# A nanobody paratope on an extracellular metalloproteinase from Orbiliaceae

## The chemical problem

The target was an extracellular metalloproteinase from Orbiliaceae, a family of fungi known for trapping nematodes. The sequence modelled may be only one domain of the enzyme. The binder was a nanobody, a single antibody domain that contacts its target mainly through three loops, CDR1 to CDR3.

The site consisted of strand edges and adjoining loops. It displayed acidic and small polar side chains, with few greasy ones to bury. A binder here had to match charges and satisfy polar groups, including those of the target's backbone, without relying on a large hydrophobic core.

Target sequence: MSFSWRINVTVVNNSESDMHYENCSPQVMHHDDPPTVPKGSKKTFIVSFSGADVGDHYIQYSHSGESVRLYFQSKRSTNSPITTNDPENDRRIRSSSNSGPGVYDRSVEYHVAEGLHKG

Starting nanobody: EVQLVESGGGVVQPGGSLRLSCVASRIITDINSFAWYRQTPGNQRDWLATIGYGDRTSYADSVKGRFTVSRDNAKNTVYLQMNSLRPEDTALYYCRDNDDQYWGQGTLVTVSS

The predicted pose of the binder on its target:
């Protein structure tokens, strides 16, 4: 039962503002802070967390004077996928997950659009 | 509700220095994330610096090497040390609590000869 997930996170910034890393849920570990994602660009980085830390996790970025949370969910078993979800159903985000290399490697991808809060 | 009060702005000549302070109404710990932004009229707020988890810092390219963000958790205060100031640094400077997602009122910095 002692393993760590290695998550390859891709953030695609389709908004009008740069996205700057703010924080993450306490269980998510990273050697270096997730990078700034300039408007119109994408970045890929790695985070990890213990296989014992099941549930929802997030990475939070600035977004056009507000914040966005990029959620992903884990299970204790390596036979279960890492899934992306948004408990708040944020319409700015489209997300997916894929198998990564190796048993404990996974990939998640987020496409972040400009907000529609007026509309 | 968190309140953030910036201070330390003023008028300074090019090449000068200022230290901005941001006093929070809540307890600050090393797990909290705070950022400094600045804004000129008619423009969006520009990110400058973040101090976050474990006192890790990051900076916008435009200020890297000239500005230093720090904090004194015993005083519930975040600082921005600004050195080698230039006329283009003239702006309203804001502190942001990234955890609770609040902004301060801003403090004005004018760099003029």
């Amino acid at each position: 039962m002692s393993f760590s997930w290695r998550i390859n996170v891709t953030v695609v910034n389709n908004s009008e503002s740069d996205m700057h890393y703010e924080n993450c849920s306490p269980q998510v570990m990273h050697h270096d802070d997730p990078p700034t994602v300039p408007k119109g660009s994408k970045k890929t980085f790695i985070v990890s967390f213990s296989g014992a830390d099941v549930g929802d996790h997030y990475i939070q970025y600035s977004h056009s004077g507000e914040s966005v949370r990029l959620y992903f969910q884990s299970k204790r078993s390596t036979n279960s996928p890492i899934t992306t979800n948004d408990p708040e159903n944020d319409r700015r985000i489209r997300s997916s997950s894929n198998s990564g290399p190796g048993v404990y490697d996974r990939s998640v991808e987020y496409h972040v659009a400009e907000g529609l809060h007026k509309g | 509700e968190v309140q953030l009060v910036e201070s330390g702005g003023g008028v300074v000549q090019p090449g000068g220095s200022l230290r901005l302070s941001c006093v929070a109404s809540r307890i600050i710990t090393d797990i909290n994330s705070f950022a400094w932004y600045r804004q000129t009229p008619g423009n969006q707020r520009d990110w400058l610096a973040t101090i976050g988890y474990g006192d890790r810092t990051s900076y916008a390219d435009s200020v890297k090497g000239r500005f230093t963000v720090s904090r004194d958790n015993a005083k519930n205060t975040v600082y921005l040390q600004m050195n080698s100031l230039r006329p283009e640094d003239t702006a309203l400077y804001y502190c942001r609590d990234n955890d609770d997602q609040y902004w301060g009122q801003g403090t004005l910095v004018t760099v003029s000869s």

Residues were numbered sequentially along each chain shown, not by an antibody scheme. None of the nanobodies described here was made or assayed; their structures and their effects on binding are all computed.

In the starting model, the binder's Ser33 (CDR1) hydrogen-bonded to the backbone of target Glu22 and lay against target Asn23. Arg56 (CDR2) formed a salt bridge with target Asp33. In CDR3, Arg96 paired with target Glu22 and hydrogen-bonded to Ser67, Asn98 and Asp99 met the strand around Glu22 and Asn23, and Gln101 rested on Ser67. The framework contributed Gln44, bonded to target Ser17, and Trp47, set against target His20. This design was the first template, and each mutant was compared with the best design up to that point.

## The CDR2 arginine and target Asp33

The first mutant combined R56N with D99L. In the template, the binder's Arg56 held target Asp33 through a salt bridge, while Asp99 in CDR3 hydrogen-bonded to target Asn23. The R56N, D99L variant showed much reduced predicted binding to the target, and the template was kept. The model gave no trustworthy placement for either new side chain. Asparagine has no charge to offer an aspartate, and leucine cannot hydrogen-bond through its side chain, so either edit may have contributed.

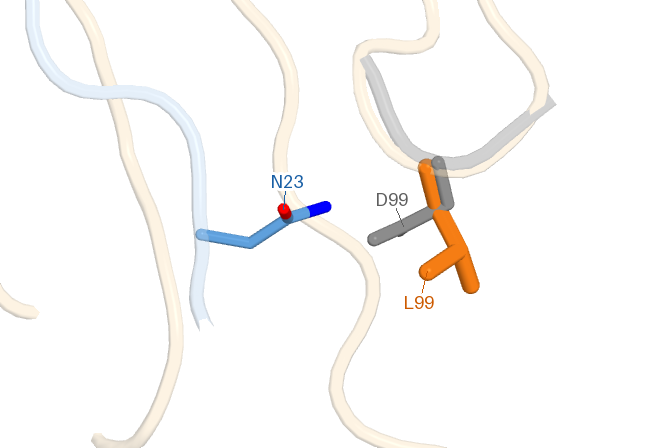
Close-up of D99L, with the old side chain in gray, the new one in orange and target residue Asn23 in blue; the variant is laid onto the earlier design's pose. The close-ups each come from a single predicted structure, whose polar contacts are dashed; a bond that most other predictions lack is treated as absent in the text.

The next mutant carried R56S alone, again at the residue paired with target Asp33. Against the target, the R56S variant was predicted to perform far worse than the template, which stayed in place. No reliable position emerged for Ser56. Because this edit stood alone, the loss could be assigned to it: serine is short and neutral, and probably could not replace the arginine's charge pairing.

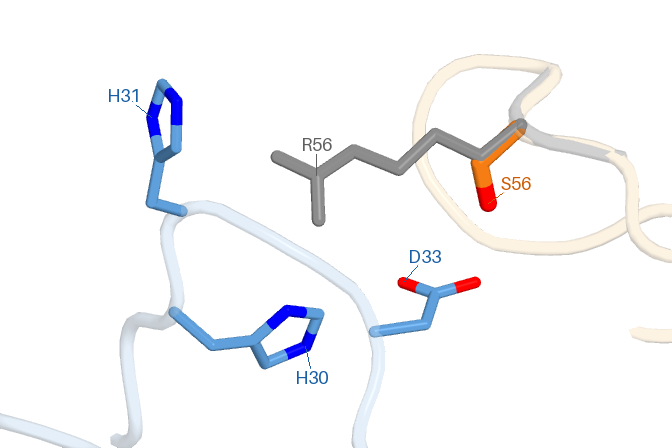
Close-up of R56S near target residues His30, His31 and Asp33, with the variant laid onto the earlier design's pose.

## CDR3 against the Glu22 strand

The third mutant joined Y53F in CDR2 to N98K in CDR3. Tyr53 had no steady contact with the target. Asn98 lay against target Glu22, and its own backbone hydrogen-bonded to target Gln60. Following Y53F and N98K, the complex with the target was predicted to be far less stable, and neither edit was retained. The modelled placement could not be trusted at either position. A lysine near a glutamate might look attractive, but its charge evidently did not rescue this pair of edits; its greater length may have suited the spot poorly.

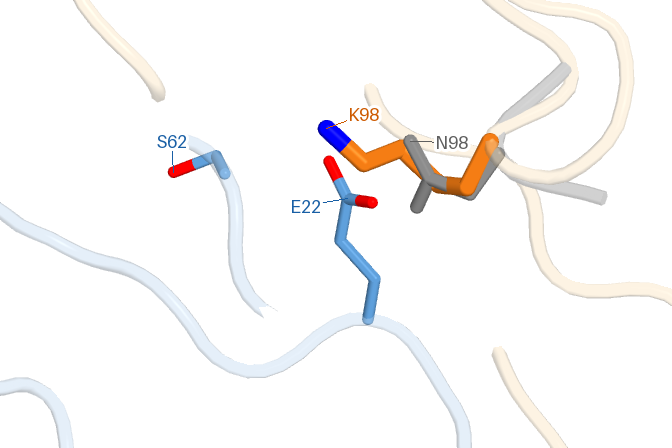
Close-up of N98K near target residues Glu22 and Ser62, with the variant laid onto the earlier design's pose.

N98A then tested the same position by itself, removing most of the side chain that rested on target Glu22. N98A in the binder was predicted to weaken binding to the target by a wide margin, so Asn98 remained. Ala98 had no dependable pose. Alanine still has a backbone that could in principle bond to Gln60, so the likelier deficit was the lost size and polarity of the asparagine side chain.

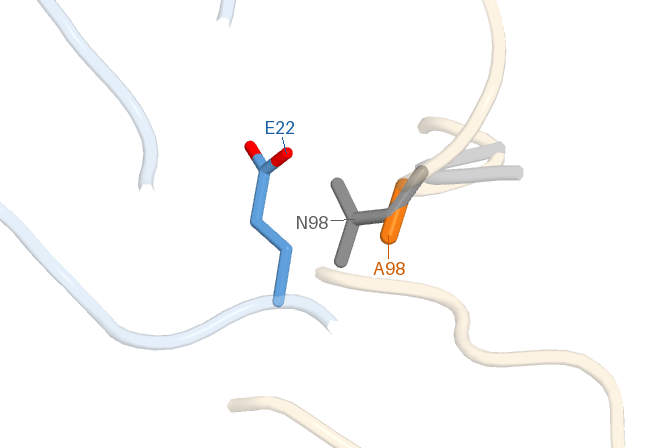
Close-up of N98A near target residue Glu22, with the variant laid onto the earlier design's pose.

Another mutant paired S33N with N98S. The binder's Ser33 hydrogen-bonded to the backbone of target Glu22 and lay against target Asn23; Asn98 covered Glu22 from CDR3 and reached Gln60 through its backbone. The S33N, N98S variant showed much reduced predicted binding to the target, and the template did not change. Neither replacement could be placed with confidence. Serine keeps a polar group at position 98 but is smaller than asparagine, while Asn33 is bulkier than the serine it replaced; the pair did not reveal which mattered more.

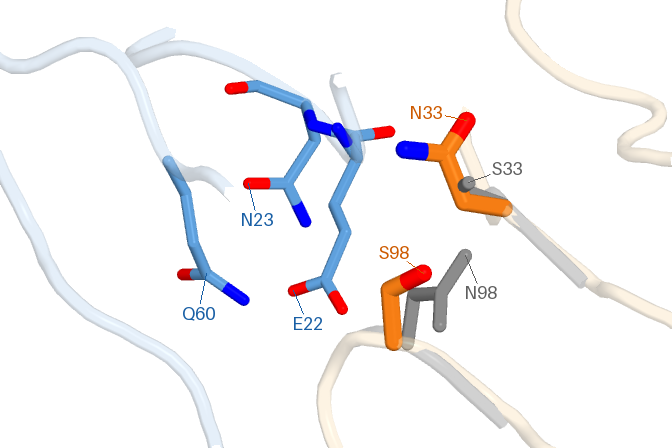
Close-up of S33N and N98S near target residues Glu22, Asn23 and Gln60, with the variant laid onto the earlier design's pose.

## The end of CDR3

Y53F was next combined with Q101R. Tyr53 still lacked a steady target contact, and Gln101, near the end of CDR3, rested on target Ser67. Against the target, the Y53F, Q101R variant was predicted to perform better than the template, and Phe53 and Arg101 were both carried forward. Arg101 formed a salt bridge with target Glu88 and lay along Gln60 and Arg69, although its charge sat close to the like charge of Arg69. Phe53 made no steady contact. Elsewhere, the binder's Tyr37 gained a hydrogen bond to Glu22, Gln44 came to rest on Ser64, and the backbone of Asp99 bonded to Arg69. The new charge pairing probably helped, but the edits were not tested apart.

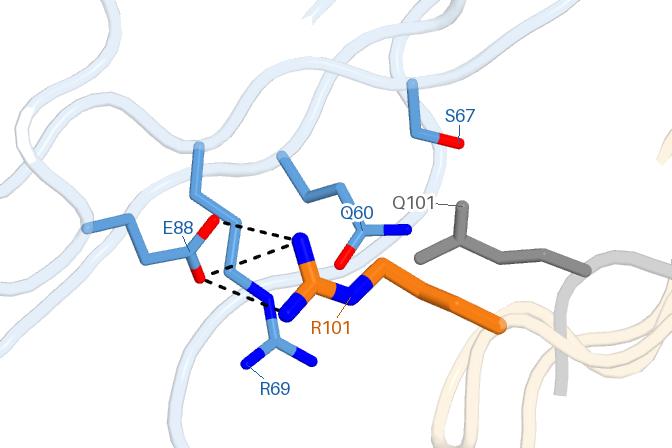
Close-up of Q101R near target residues Gln60, Ser67, Arg69 and Glu88.

The following mutant changed neighbouring parts of CDR3 with D99N and R101L. Asp99 now hydrogen-bonded to target Asn23 and, through its backbone, to Arg69; Arg101 held Glu88 and lay on Gln60 and Arg69. Following D99N and R101L, the complex was predicted to be far less stable, and both original residues stayed. The model offered no firm pose for the new side chains. Both edits removed charge, and leucine in particular could not pair with Glu88, though the separate contributions remained unknown.

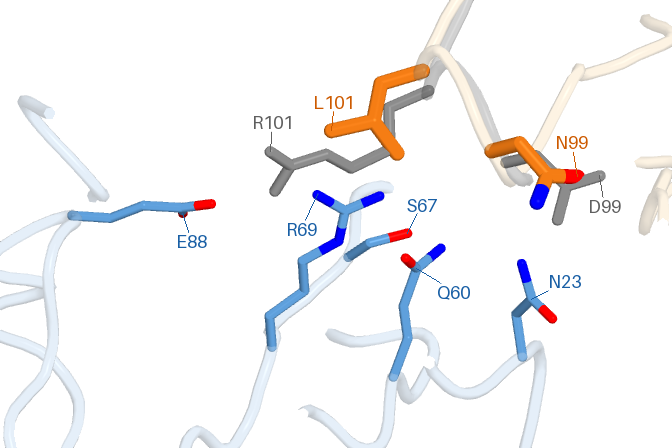
Close-up of D99N and R101L near target residues Asn23, Gln60, Ser67, Arg69 and Glu88.

## CDR2 and CDR1 at the loop edge

R56Y returned to the CDR2 arginine. In the current template, Arg56 kept its salt bridge with target Asp33 and also hydrogen-bonded to the backbone of target His31. R56Y in the binder was predicted to weaken binding to the target severely, and Arg56 was retained. Tyr56 had no well-defined position. Tyrosine can hydrogen-bond and stack, but it is neutral, so the missing positive charge was again the simplest explanation.

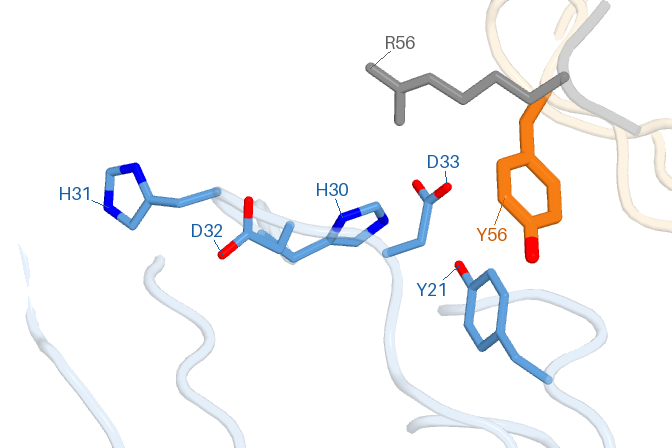
Close-up of R56Y near target residues Tyr21, His30, His31, Asp32 and Asp33.

The next mutant brought together I31R in CDR1 and F53G in CDR2. Neither Ile31 nor Phe53 had a steady contact with the target. The I31R, F53G variant showed improved predicted binding to the target, and Arg31 and Gly53 entered the template. Arg31 lay against target Pro26, whereas Gly53 remained without a steady contact. Arg101 also gained packing on Ser67, while Gln44 lost its contact with Ser64. The longer Arg31 side chain may have helped by reaching a surface that isoleucine had not engaged, but the gain could not be divided between the edits.

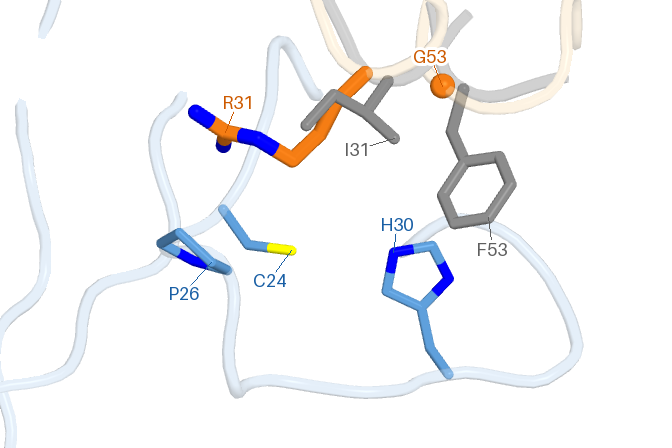
Close-up of I31R and F53G near target residues Cys24, Pro26 and His30.

T50N was then made alone at the base of CDR2, where Thr50 only grazed target Tyr21 and Glu22. Against the target, the T50N variant was predicted to perform better than the template, so Asn50 was carried forward. Asn50 lay on Glu22 and hydrogen-bonded to its backbone. Nearby, Tyr37 gained packing on Gly65 and a hydrogen bond to the backbone of Glu66, and Gln44 again met Ser64; Arg101 lost its packing on Ser67. The larger, polar amide probably suited this spot better than threonine did.

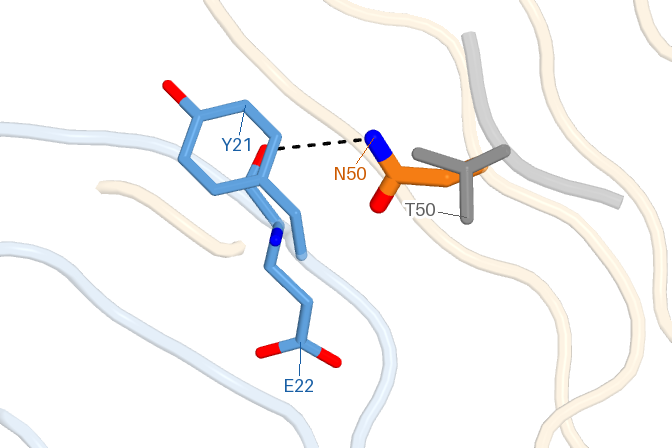
Close-up of T50N near target residues Tyr21 and Glu22.

## CDR2 and CDR3 in combination

One mutant reversed the CDR2 change with N50T and added R101E. Asn50 was bonded to the backbone of target Glu22, and Arg101 was paired with Glu88. Following N50T and R101E, the complex was predicted to be far less stable, and the template was unchanged. The binder shifted on the target. Thr50 again made only slight contact with Tyr21 and Glu22, and Glu101 scarcely reached Ser67. Arg31 gained a backbone hydrogen bond to Asn23 and Arg56 rested on His30, but Tyr37 lost its contacts with Glu22, Gly65 and Glu66. An acid at position 101 could not pair with Glu88, which may explain part of the loss.

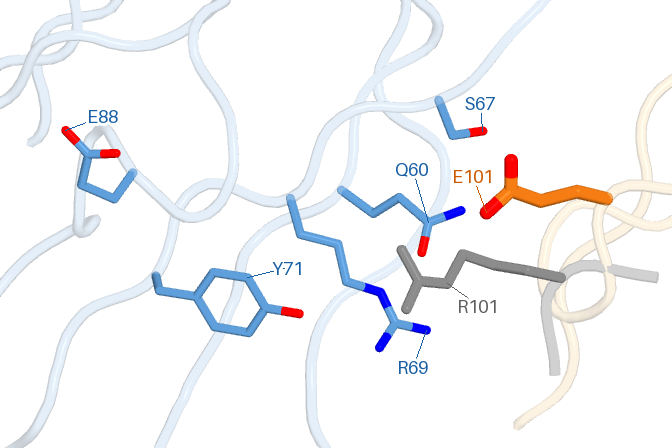
Close-up of R101E near target residues Gln60, Ser67, Arg69, Tyr71 and Glu88.

N50F was next joined to R96H. Besides the Asn50 contacts with target Glu22, the template now had Arg96 in a salt bridge with Glu66 and a hydrogen bond to Ser67. N50F and R96H in the binder were together predicted to weaken binding to the target greatly, and neither was kept. Phe50 lay on Tyr21 and Glu22, but His96 made only faint contact with Glu22, Gln60 and Ser67. Ser33 lost its packing on Asn23, and Tyr37 its bond to the backbone of Glu66. Phenylalanine filled space without being able to replace the amide's hydrogen bond, and histidine did not restore the arginine's salt bridge; either could have been costly.

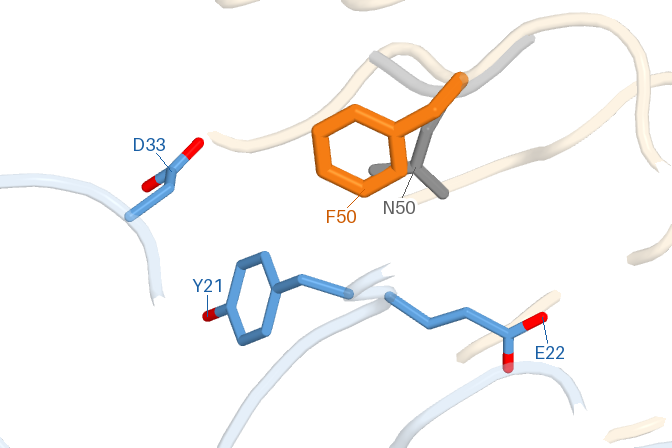
Close-up of N50F near target residues Tyr21, Glu22 and Asp33.

A further mutant altered CDR3 with N98R and R101S. Asn98 lay on target Glu22 while its backbone bonded to Asn23 and Gln60, and Arg101 held Glu88. The N98R, R101S variant showed much reduced predicted binding to the target, leaving the template as it was. The new residues lacked a credible placement. The edits took positive charge from position 101 and put it at 98, where the longer arginine may have fitted poorly.

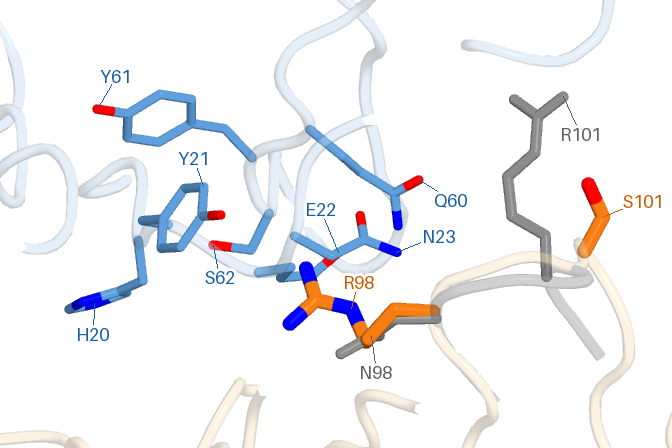
Close-up of N98R and R101S near target residues His20, Tyr21, Glu22, Asn23, Gln60, Tyr61 and Ser62, with the variant laid onto the earlier design's pose.

## The centre of the paratope

A35I and D99E were introduced together. Ala35, in CDR1, made only marginal contact with target Glu22; Asp99 bonded to Asn23 and, through its backbone, to Arg69. Against the target, the A35I, D99E variant was predicted to perform far worse than the template, and both edits were dropped. Ile35 now lay on Glu22, and Glu99 formed a salt bridge with Arg69. In exchange, Asn98 lost its packing on Glu22 and its backbone bond to Asn23. Arg101 left Arg69, bonded to His117 and came near the like charge of Arg92. The added bulk may have disturbed these neighbours, outweighing the new salt bridge.

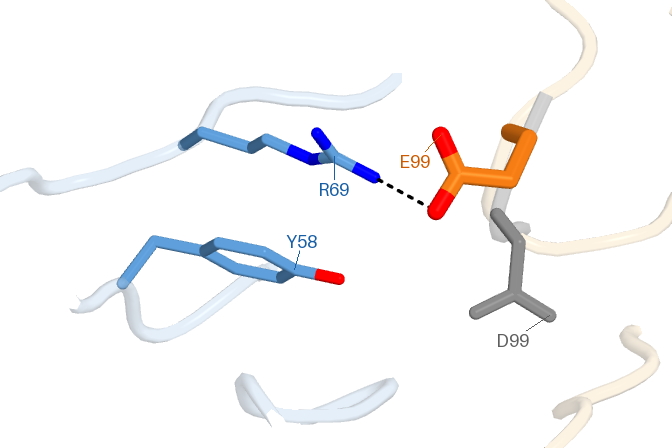
Close-up of D99E near target residues Tyr58 and Arg69, with the old binder laid onto the new pose.

The next mutant combined N50R with N98G, changing two residues that lay on target Glu22. Following N50R and N98G, the complex was predicted to be far less stable, and the template was retained. Arg50 was well occupied: it bonded to the backbone of Tyr21 and Glu22, lay on Tyr21 and paired with Asp33. Gly98 kept only a backbone bond to Gln60. Arg31, Gln44 and Arg96 gained polar contacts with Asn23, Ser17 and Glu22 respectively, while Tyr37 lost those with Glu22, Gly65 and Glu66. The contacts did not fully account for so large a drop, though the missing side chain at position 98 was a plausible factor.

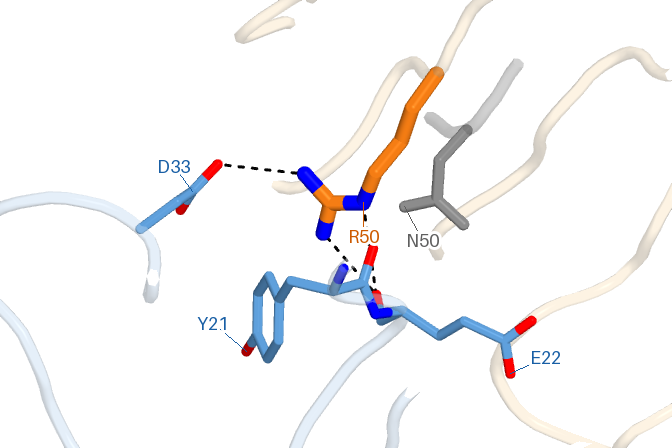
Close-up of N50R near target residues Tyr21, Glu22 and Asp33.

S33R was tested alone where Ser33 bonded to the backbone of target Glu22 and lay against Asn23. S33R in the binder was predicted to weaken binding to the target strongly, and Ser33 stayed. Arg33 could not be placed reliably. Nearby Glu22 might have welcomed a positive charge, so size was the likelier obstacle: arginine is far larger than serine.

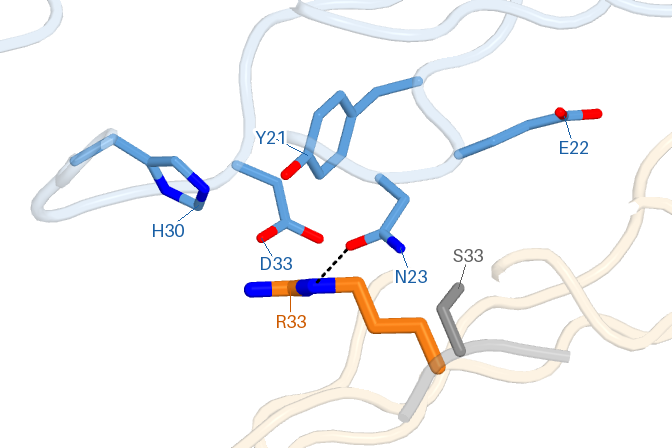
Close-up of S33R near target residues Tyr21, Glu22, Asn23, His30 and Asp33.

Another mutant paired A35V with N98F, at the marginal CDR1 contact and the CDR3 asparagine on target Glu22. The A35V, N98F variant showed much reduced predicted binding to the target, so neither edit was adopted. The model did not settle on a convincing pose for Val35 or Phe98. Phenylalanine supplied bulk but no polar side-chain group, which may have suited this polar strand poorly; the effect of valine could not be separated.

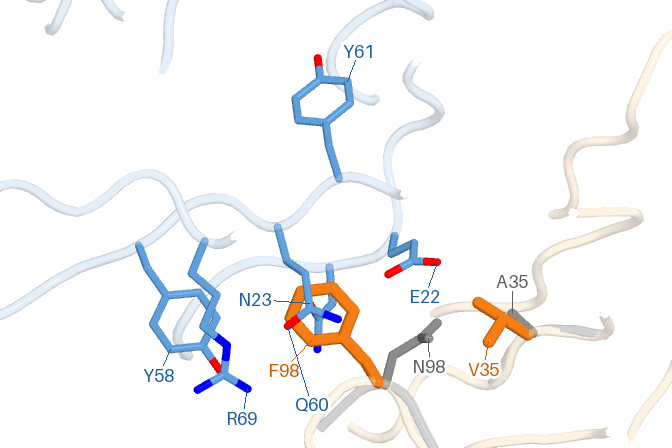
Close-up of A35V and N98F near target residues Glu22, Asn23, Tyr58, Gln60, Tyr61 and Arg69, with the variant laid onto the earlier design's pose.

S33R was also combined with N50S, so that both residues bonded to the backbone of target Glu22 were changed. Against the target, the S33R, N50S variant was predicted to perform far worse than the template, which remained unchanged. Neither new side chain had a dependable position. S33R alone had already been predicted to be harmful, so the pair left the effect of the shorter Ser50 unresolved.

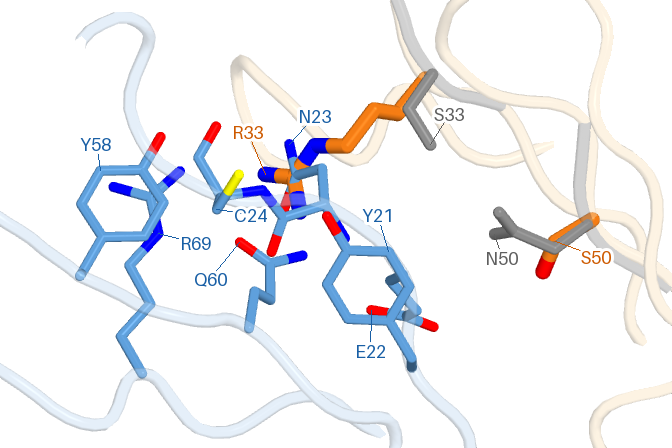
Close-up of S33R and N50S near target residues Tyr21, Glu22, Asn23, Cys24, Tyr58, Gln60 and Arg69, with the variant laid onto the earlier design's pose.

## The final complex

The overall best design was the template reached with T50N. It differed from the starting nanobody by I31R, T50N, Y53G and Q101R, and was predicted to bind far better.

Final nanobody: EVQLVESGGGVVQPGGSLRLSCVASRIITDRNSFAWYRQTPGNQRDWLANIGGGDRTSYADSVKGRFTVSRDNAKNTVYLQMNSLRPEDTALYYCRDNDDRYWGQGTLVTVSS

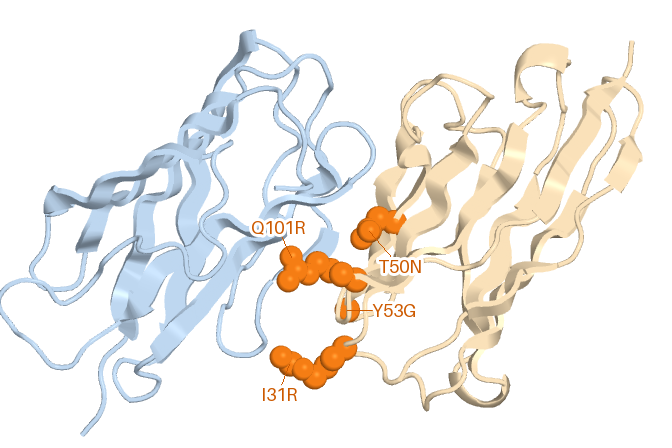
The whole final complex, with the target in pale blue, the binder in pale orange and the side chains that differ from the start shown as orange spheres.

In its confidently modelled interface, Arg31 hydrogen-bonded to the backbone of target Pro26. The framework also took part: Arg45 paired with Glu66, Trp103 bonded to and lay on the same glutamate, and Trp47 covered His20 and Ser62.

## What this target wants from a binder

The predictions favored positive charges placed opposite the target's separate acids. The clearest case was position 56, where arginine faced Asp33 and neutral serine and tyrosine each failed alone. Arginine at 101, facing Glu88, was also favored, and leucine, glutamate and serine there all appeared in poor designs, but always beside another edit. Arginine at 96, facing Glu66, seemed worth keeping on similarly incomplete evidence.

Around Glu22, the predictions favored compact polar side chains of particular sizes. Position 33 called for serine; arginine failed there alone, and asparagine failed in a pair. Position 50 favored asparagine over threonine in a direct comparison, while phenylalanine, arginine and serine were tried only in unsuccessful combinations. Position 98 appeared to need asparagine itself: alanine failed alone, and smaller, larger, charged and aromatic substitutes all failed in company. At position 99, aspartate remained the safest choice, although no replacement was tested by itself.

Arginine at 31 and glycine at 53 arrived together, so their separate value remained open, as did the effect of enlarging Ala35. For further designs, the predictions favored keeping the arginines matched to acids and the small polar residues around Glu22. They advised against neutralizing Arg56, enlarging Ser33 or trimming Asn98, and against assuming that one new salt bridge would repay the loss of neighbouring contacts.